Biochemist: Which surface of the target does this minibinder cover?

Structural biologist: It covers a strand with exposed aspartates, the neighboring helix and a nearby loop on mycobacterial RuvC, the nuclease that resolves Holliday junctions. All structures and binding effects here are computed predictions, not experimental measurements.

Biochemist: The target sequence is: MRVMGVDPGLTRCGLSVIESGQGRKVIALDVDVVRTPADEQLHRRLLIISDTVEHWMDTHRPDVIAIERVFANHNANTAMGTAQAGGVIALAAAKRDIDVHFHTPSEVKAAVTGNGRADKAQVTEMVTRILALQAKPTPADAADALALAICHCWRAPMIARMAAAEAMAAEARRKYQAKLKAARA

The starting binder, 71 residues long, is: MSEEEAGIAYLDSSIARRRQLNVSRAGIARIVSRFIRTYLRRRFRGGGDPARRRRLYRRLMRALREALAAQ

Predicted structure:
């Protein structure tokens, strides 16, 4: 399973690609941080992000895009830019029929460190050990993108079981509603 | 920046990133070769001169082989 992790942001957007092996073994195939000039127009900054993520999707052909779930913060401008970047990334995946999954920051921290309230240094240290990297990934956005993809790789079996259960429940609801609709006709 | 210069810059960055990730030499060759093909496909999406595309591909692949051989 190949997962592309995206830590969205308008100024800095972390990108990673992780491939899962047997058991919990994971290897890093790529990592980078896309930067856009703060003094550039919004649509041009989003174009830089779009072109880069599409290039990565076409190159690595991931099975899943894992995106960090955006929460409303005290800084509305930062939250808006993060959501705009996330939307562009999700659209690029949809155009390629690549599944998208969202993970919260605490979920990612729990998966990688065992502590949902871990700090950035703890996350970076664990990512470096898990992937057997020669050096700590820098900047922190790179480590965050790697952690996100690892989280998805390790959570994927449970996610697949939960999705199958929900699909079965949704089908049962549709069949019931169709029976009610047909009974009224 | 020229078309060749832009391509070489992406190549150099791609190689450096994967070395930092402990990707094997064979893995770098495989992934970066695909990076080059995808880059050219996107750059020439609207058509263009096939001979120009082939020259750029050969130049980038040569640069990749030289960079890997220097290790």
């Amino acid at each position: 399973m190949r997962v592309m992790g995206v830590d969205p942001g308008l100024t800095r957007c972390g990108l990673s690609v992780i491939e899962s092996g047997q058991g919990r073994k994971v290897i890093a195939l790529d990592v980078d941080v896309v930067r856009t000039p703060a003094d550039e127009q919004l649509h041009r900054r989003l174009l830089i992000i779009s072109d880069t993520v599409e290039h990565w999707m076409d190159t690595h052909r991931p099975d899943v895009i894992a995106i960090e779930r955006v929460f409303a913060n005290h800084n509305a401008n930062t939250a808006m830019g993060t959501a705009q970047a996330g939307g562009v990334i999700a659209l690029a995946a949809a155009k390629r029929d690549i599944d998208v999954h969202f993970h919260t920051p605490s979920e990612v921290k729990a998966a990688v460190t065992g502590n949902g309230r871990a700090d950035k240094a703890q996350v970076t240290e664990m990512v470096t050990r898990i992937l057997a990297l020669q050096a700590k990934p820098t900047p922190a956005d790179a480590a965050d993108a790697l952690a996100l993809a690892i989280c998805h790789c390790w959570r994927a079996p449970m996610i697949a079981r939960m999705a199958a259960a929900e699909a079965m429940a949704a089908e049962a609801r549709r069949k019931y509603q169709a029976k009610l609709k047909a009974a009224r006709a | 920046m020229s078309e060749e210069e832009a391509g070489i810059a992406y190549l150099d960055s791609s190689i450096a990133r994967r070395r930092q990730l402990n990707v094997s030499r064979a893995g770098i060759a495989r992934i970066v070769s695909r990076f080059i093909r995808t880059y050219l496909r996107r750059r020439f999406r609207g058509g263009g001169d096939p001979a120009r595309r082939r020259r750029l591909y050969r130049r980038l692949m040569r640069a990749l082989r030289e960079a890997l051989a220097a290790q």

What does the binder replacement R42W do?

Structural biologist: Arg42, in the binder's second helix, forms salt bridges with target Asp51, Glu54 and Asp58, rests against His55 and lies near the like-charged Arg96. Tryptophan is predicted to be tolerated. It lies against Glu54 and His55 and hydrogen-bonds to Asp58, perhaps offsetting the lost salt bridges. The start remains the reference, meaning the best design so far, on which each trial is built.

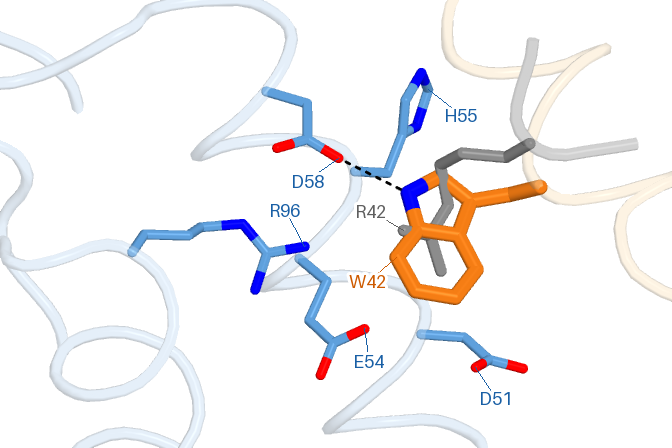
R42W beside target Asp51, Glu54, His55, Asp58 and Arg96, with the old side chain gray, the new one orange and target residues blue. These views use one predicted model apiece and draw its polar contacts as dashes; some don't hold up in repeat predictions, and the text doesn't count them.

Biochemist: What about S13R together with R42M?

Structural biologist: Ser13, in the binder's first helix, has no stable target contact, and Arg42 has the partners just described. The pair is predicted to be advantageous and enters the reference. Met42 lies against target Asp51 and His55, binder Arg45 gains a salt bridge to Asp51, and Arg13 finds no steady partner. Relief of repulsion from target Arg96 may help, but neither replacement can be credited alone.

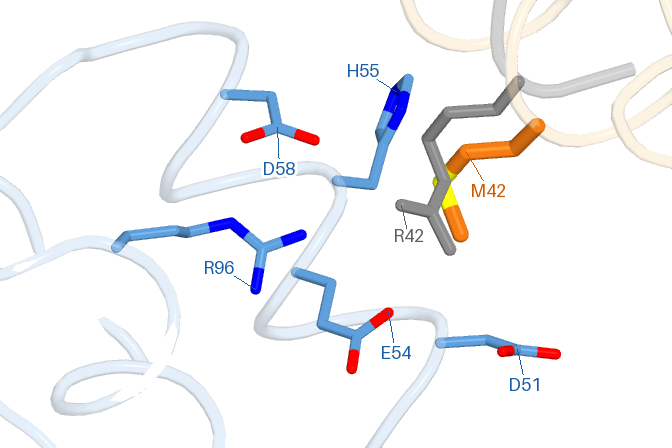
R42M with target Asp51, Glu54, His55, Asp58 and Arg96.

Biochemist: How does F35A fare?

Structural biologist: Phe35, in the second helix, sits against target His55, Thr59 and His60. The alanine variant is predicted to bind far more weakly and is dropped. It cannot be placed reliably on the target, possibly because a methyl group can neither cover this patch nor hydrogen-bond to it.

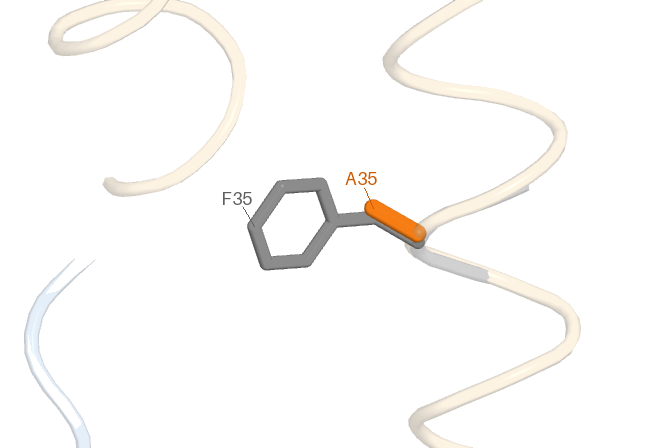
F35A, with the old binder overlaid on the new pose and no target residue near enough to draw.

Biochemist: And L21Y combined with F35L?

Structural biologist: Leu21, in the first helix, touches the target strand from Ala28 through Val31, while Phe35 covers the His55 patch. This is a much poorer predicted binder, so the reference stands. No dependable arrangement emerges. Tyrosine might crowd the strand, or leucine might fit the helix badly; this trial cannot separate the two.

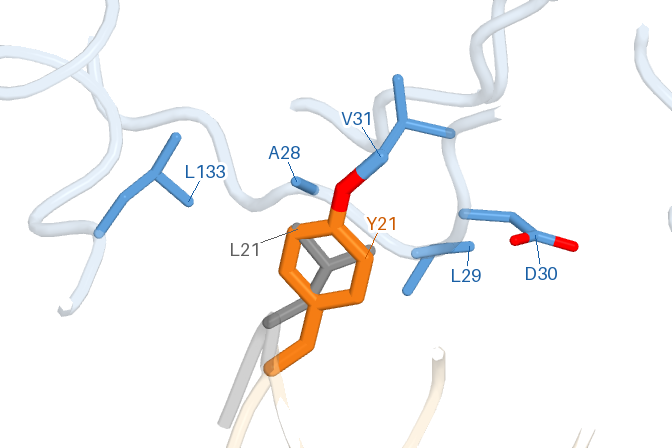
L21Y with target Ala28, Leu29, Asp30, Val31 and Leu133.

Biochemist: What happens with T38S?

Structural biologist: Thr38, in the second helix, hydrogen-bonds to target His55 and Thr59 and touches Asp58. Serine is predicted to be tolerated, with no clear gain, and is not adopted. It touches His55 and keeps that hydrogen bond, suggesting that threonine's methyl group is dispensable.

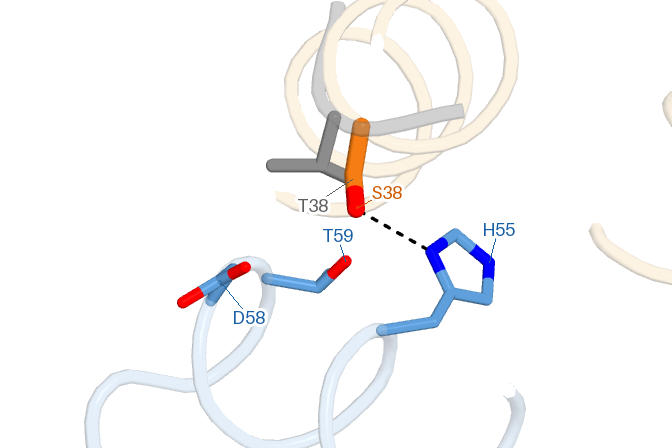
T38S with target His55, Asp58 and Thr59.

Biochemist: What comes of R17H with R34F?

Structural biologist: Arg17, in the first helix, forms salt bridges with target Asp30 and Asp32 and hydrogen-bonds to the Val31 backbone. Arg34, in the second, leans on target Thr59 and bonds to its backbone, close to Arg61. The combination is predicted to be damaging and is set aside. Its placement is uncertain, but losing two long hydrogen-bond donors on an acidic surface is a plausible cause.

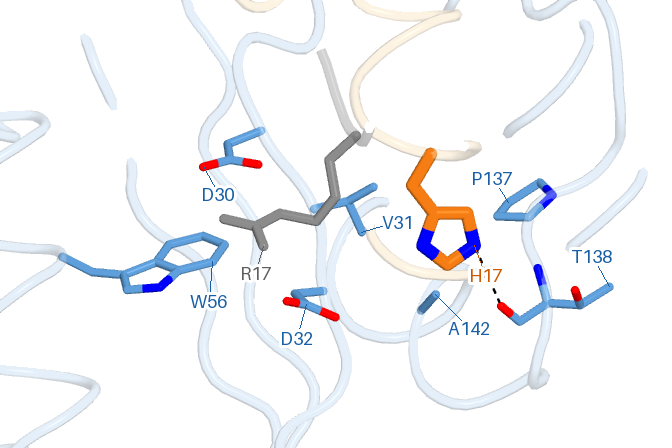
R17H with target residues including Asp30, Val31, Asp32 and Thr138.

Biochemist: How about R34T with T38Q?

Structural biologist: Both original residues hydrogen-bond to target Thr59, and Thr38 also contacts His55 and Asp58. This variant is predicted to bind much more weakly, leaving the reference unchanged. There is no trustworthy structure to inspect. Threonine may be too short to replace arginine, or glutamine too large for its site, but the blame cannot be divided.

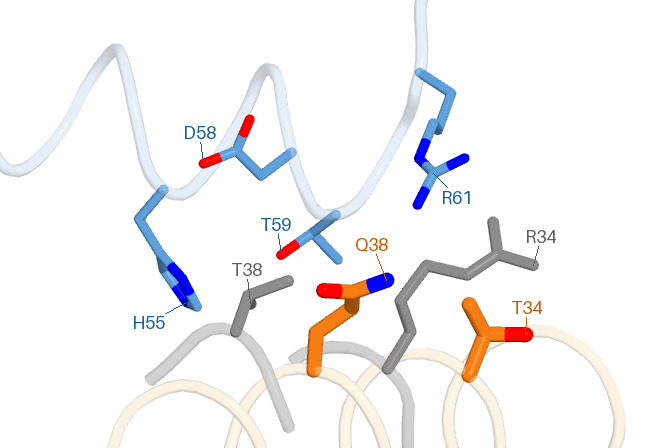
R34T and T38Q with target His55, Asp58, Thr59 and Arg61.

Biochemist: What does F35N do?

Structural biologist: It removes the ring that rests on target His55, Thr59 and His60. The result is a better predicted binder and becomes the reference. Asn35 hydrogen-bonds to His55, and the binder shifts: its Arg18 gains a salt bridge to target Asp32, while its Arg17 and Arg30 reach the backbones of target Thr138 and Thr59, respectively. Some contacts go, including Arg17's salt bridge to target Asp30. Given the alanine result, the likely benefit is a polar contact in an adjusted pose, more than smaller size alone.

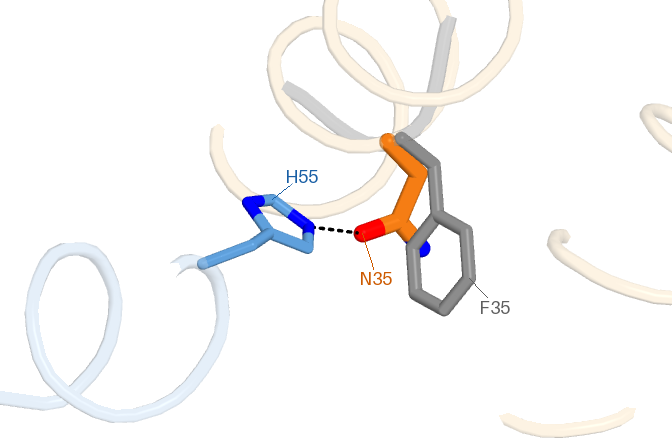
F35N beside target His55, with the old binder overlaid on the new pose.

Biochemist: And R41T?

Structural biologist: In this reference, Arg41 in the second helix forms a salt bridge with target Asp51. Threonine is predicted to be severely damaging, so arginine stays. The complex is no longer well defined. A short, neutral side chain cannot maintain that charge pair, which may secure this end of the helix.

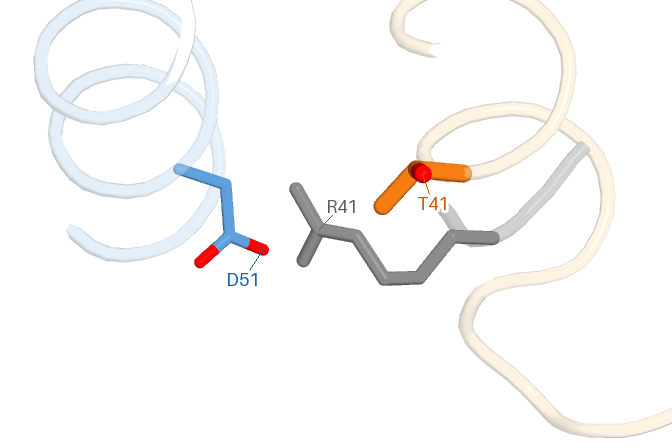
R41T with target Asp51.

Biochemist: What does L21Y do on its own?

Structural biologist: Leu21 now nestles among target Ala28, Asp30, Val31 and Leu133. The tyrosine variant is a far poorer predicted binder and is discarded. Its contacts cannot be assigned reliably, though a bulky ring probably overfills the site. Tyrosine could therefore account for the earlier result with F35L, leaving the effect of leucine at 35 unknown.

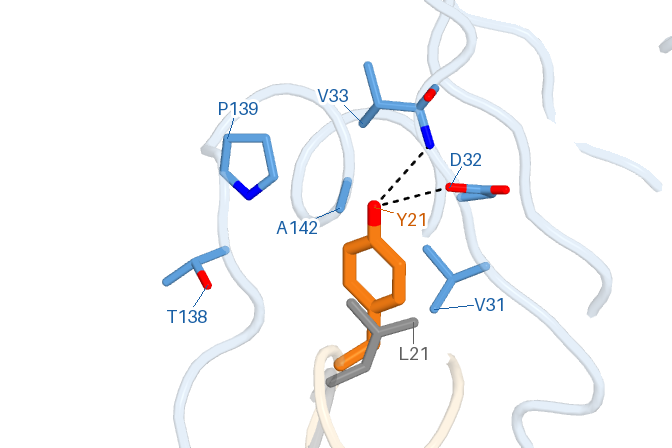
L21Y with target residues including Val31, Asp32, Val33 and Pro139, with the old binder overlaid on the new pose.

Biochemist: How does N35H compare?

Structural biologist: Asn35 hydrogen-bonds to target His55. Histidine is predicted to be tolerated, and the reference keeps asparagine. His35 preserves that bond, adds one to target Asp30 and lies against His55 and Trp56. Meanwhile, binder Arg17 and Arg30 lose their bonds to the Thr138 and Thr59 backbones, so gains and losses may cancel.

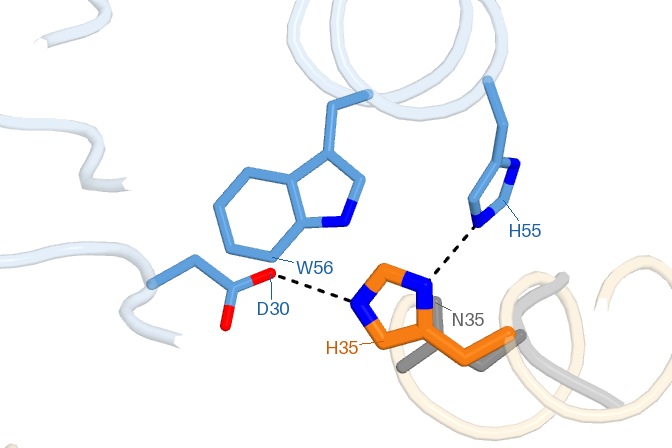
N35H with target Asp30, His55 and Trp56.

Biochemist: What about T38S in the present reference?

Structural biologist: Here Thr38 touches target His55 and hydrogen-bonds to it. The serine variant is predicted to bind more tightly and is carried forward. Ser38 still touches His55 but lacks the hydrogen bond, and some packing elsewhere disappears, so the contacts do not explain the gain. The same replacement is neutral in the earlier background, which suggests that its value depends on the surrounding residues and pose.

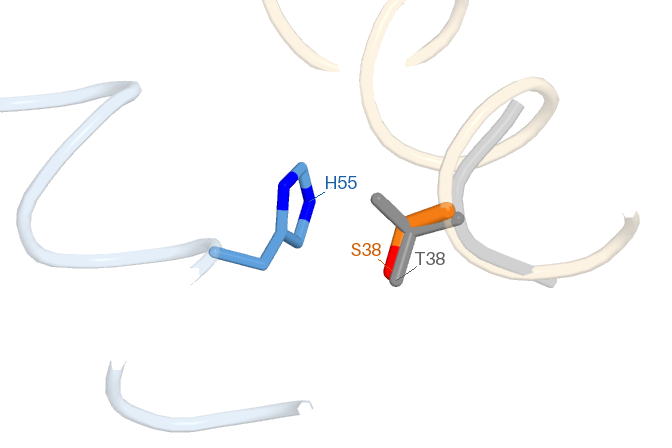
T38S with target His55.

Biochemist: What is the effect of E3D?

Structural biologist: Glu3, early in the first helix, has no lasting contact with the target. The replacement is predicted to be neutral and is not kept. Asp3 has no partner either, and although binder Asn22 loses contact with target Gln134, a similar acid away from the interface seems to matter little.

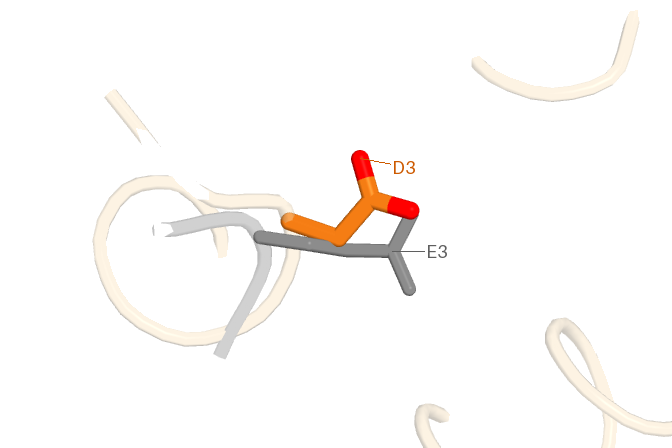
E3D, with no target residue near enough to draw.

Biochemist: And R18K together with L21I?

Structural biologist: Arg18, in the first helix, pairs with target Asp30 and Asp32, while Leu21 touches Asp30, Val31 and Leu133. The combination is predicted to be slightly advantageous and becomes the reference. Lys18 keeps both salt bridges and bonds to the Val31 backbone; Ile21 keeps leucine's partners and adds target Ala28. Preserving charge and aliphatic character while adjusting shape may refine the fit, though neither contribution is isolated.

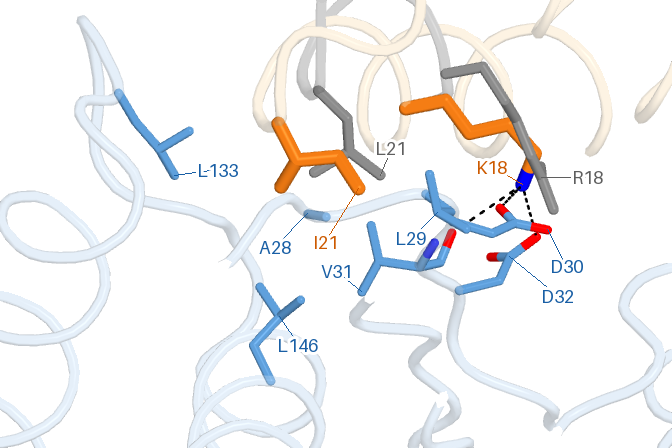
R18K and L21I with target Ala28 through Asp32, Leu133 and Leu146.

Biochemist: What happens with R17Y?

Structural biologist: Arg17 now forms a salt bridge with target Asp32 and touches Pro139, but sits near the target's Arg35. With tyrosine, the design is predicted to bind more tightly and takes over as the reference. The ring lies across target Val31, Asp32, Val33 and Pro139, and Tyr17 hydrogen-bonds to Arg35. Broader packing and relief of charge repulsion probably outweigh the lost salt bridge.

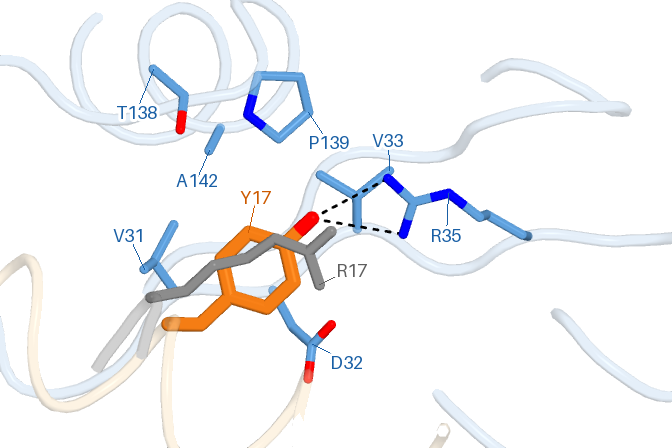
R17Y with target residues including Val31, Asp32, Val33, Arg35 and Pro139.

Biochemist: How does I21F fare?

Structural biologist: Ile21 fits among target Ala28, Asp30, Val31 and Leu133. Phenylalanine is predicted to be highly damaging and is rejected. No convincing binding mode remains. Since it fares like tyrosine, the trouble is probably the ring's size and rigidity, with or without a hydroxyl.

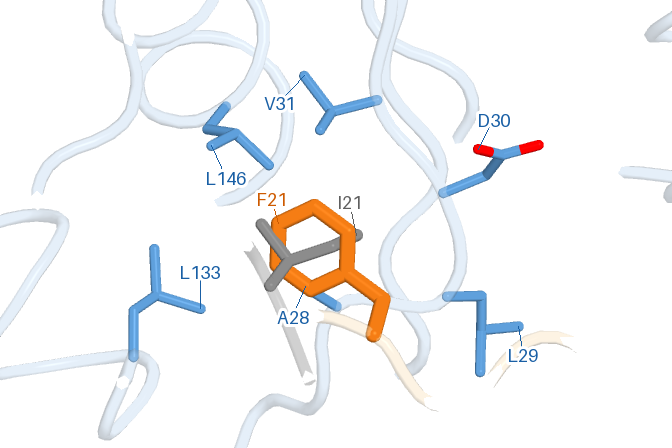
I21F with target Ala28 through Val31, Leu133 and Leu146.

Biochemist: Which design is best overall?

Structural biologist: The one carrying S13R, R17Y, R18K, L21I, F35N, T38S and R42M. It is a far better predicted binder than the start, with a confidently modelled interface. Its sequence is: MSEEEAGIAYLDRSIAYKRQINVSRAGIARIVSRNIRSYLRMRFRGGGDPARRRRLYRRLMRALREALAAQ

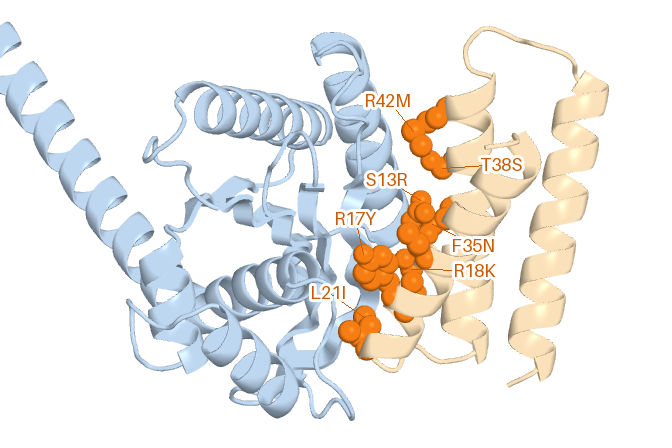
The whole final complex, with the target pale blue, the binder pale orange and side chains that differ from the start as orange spheres.

Biochemist: So what does this target want from a binder?

Structural biologist: Along the target strand, the predictions favor tyrosine at binder position 17, spanning Val31, Val33 and Pro139; a positive residue at 18, facing Asp30 and Asp32; and a branched aliphatic residue at 21, beside Val31 and Leu133.

Along the target helix, they favor asparagine or histidine at binder position 35 and a small residue, preferably serine in this pose, at 38, both facing His55. Binder Arg34 holds target Thr59, while binder Met42 and Arg45 meet target Asp51, although their separate contributions are unresolved.

The predictions argue against aromatic rings at 21, alanine at 35 and threonine at 41, even though Arg41 shows no steady contact in the final complex. They also disfavor R17H with R34F and R34T with T38Q, a warning that applies to those pairs as tested.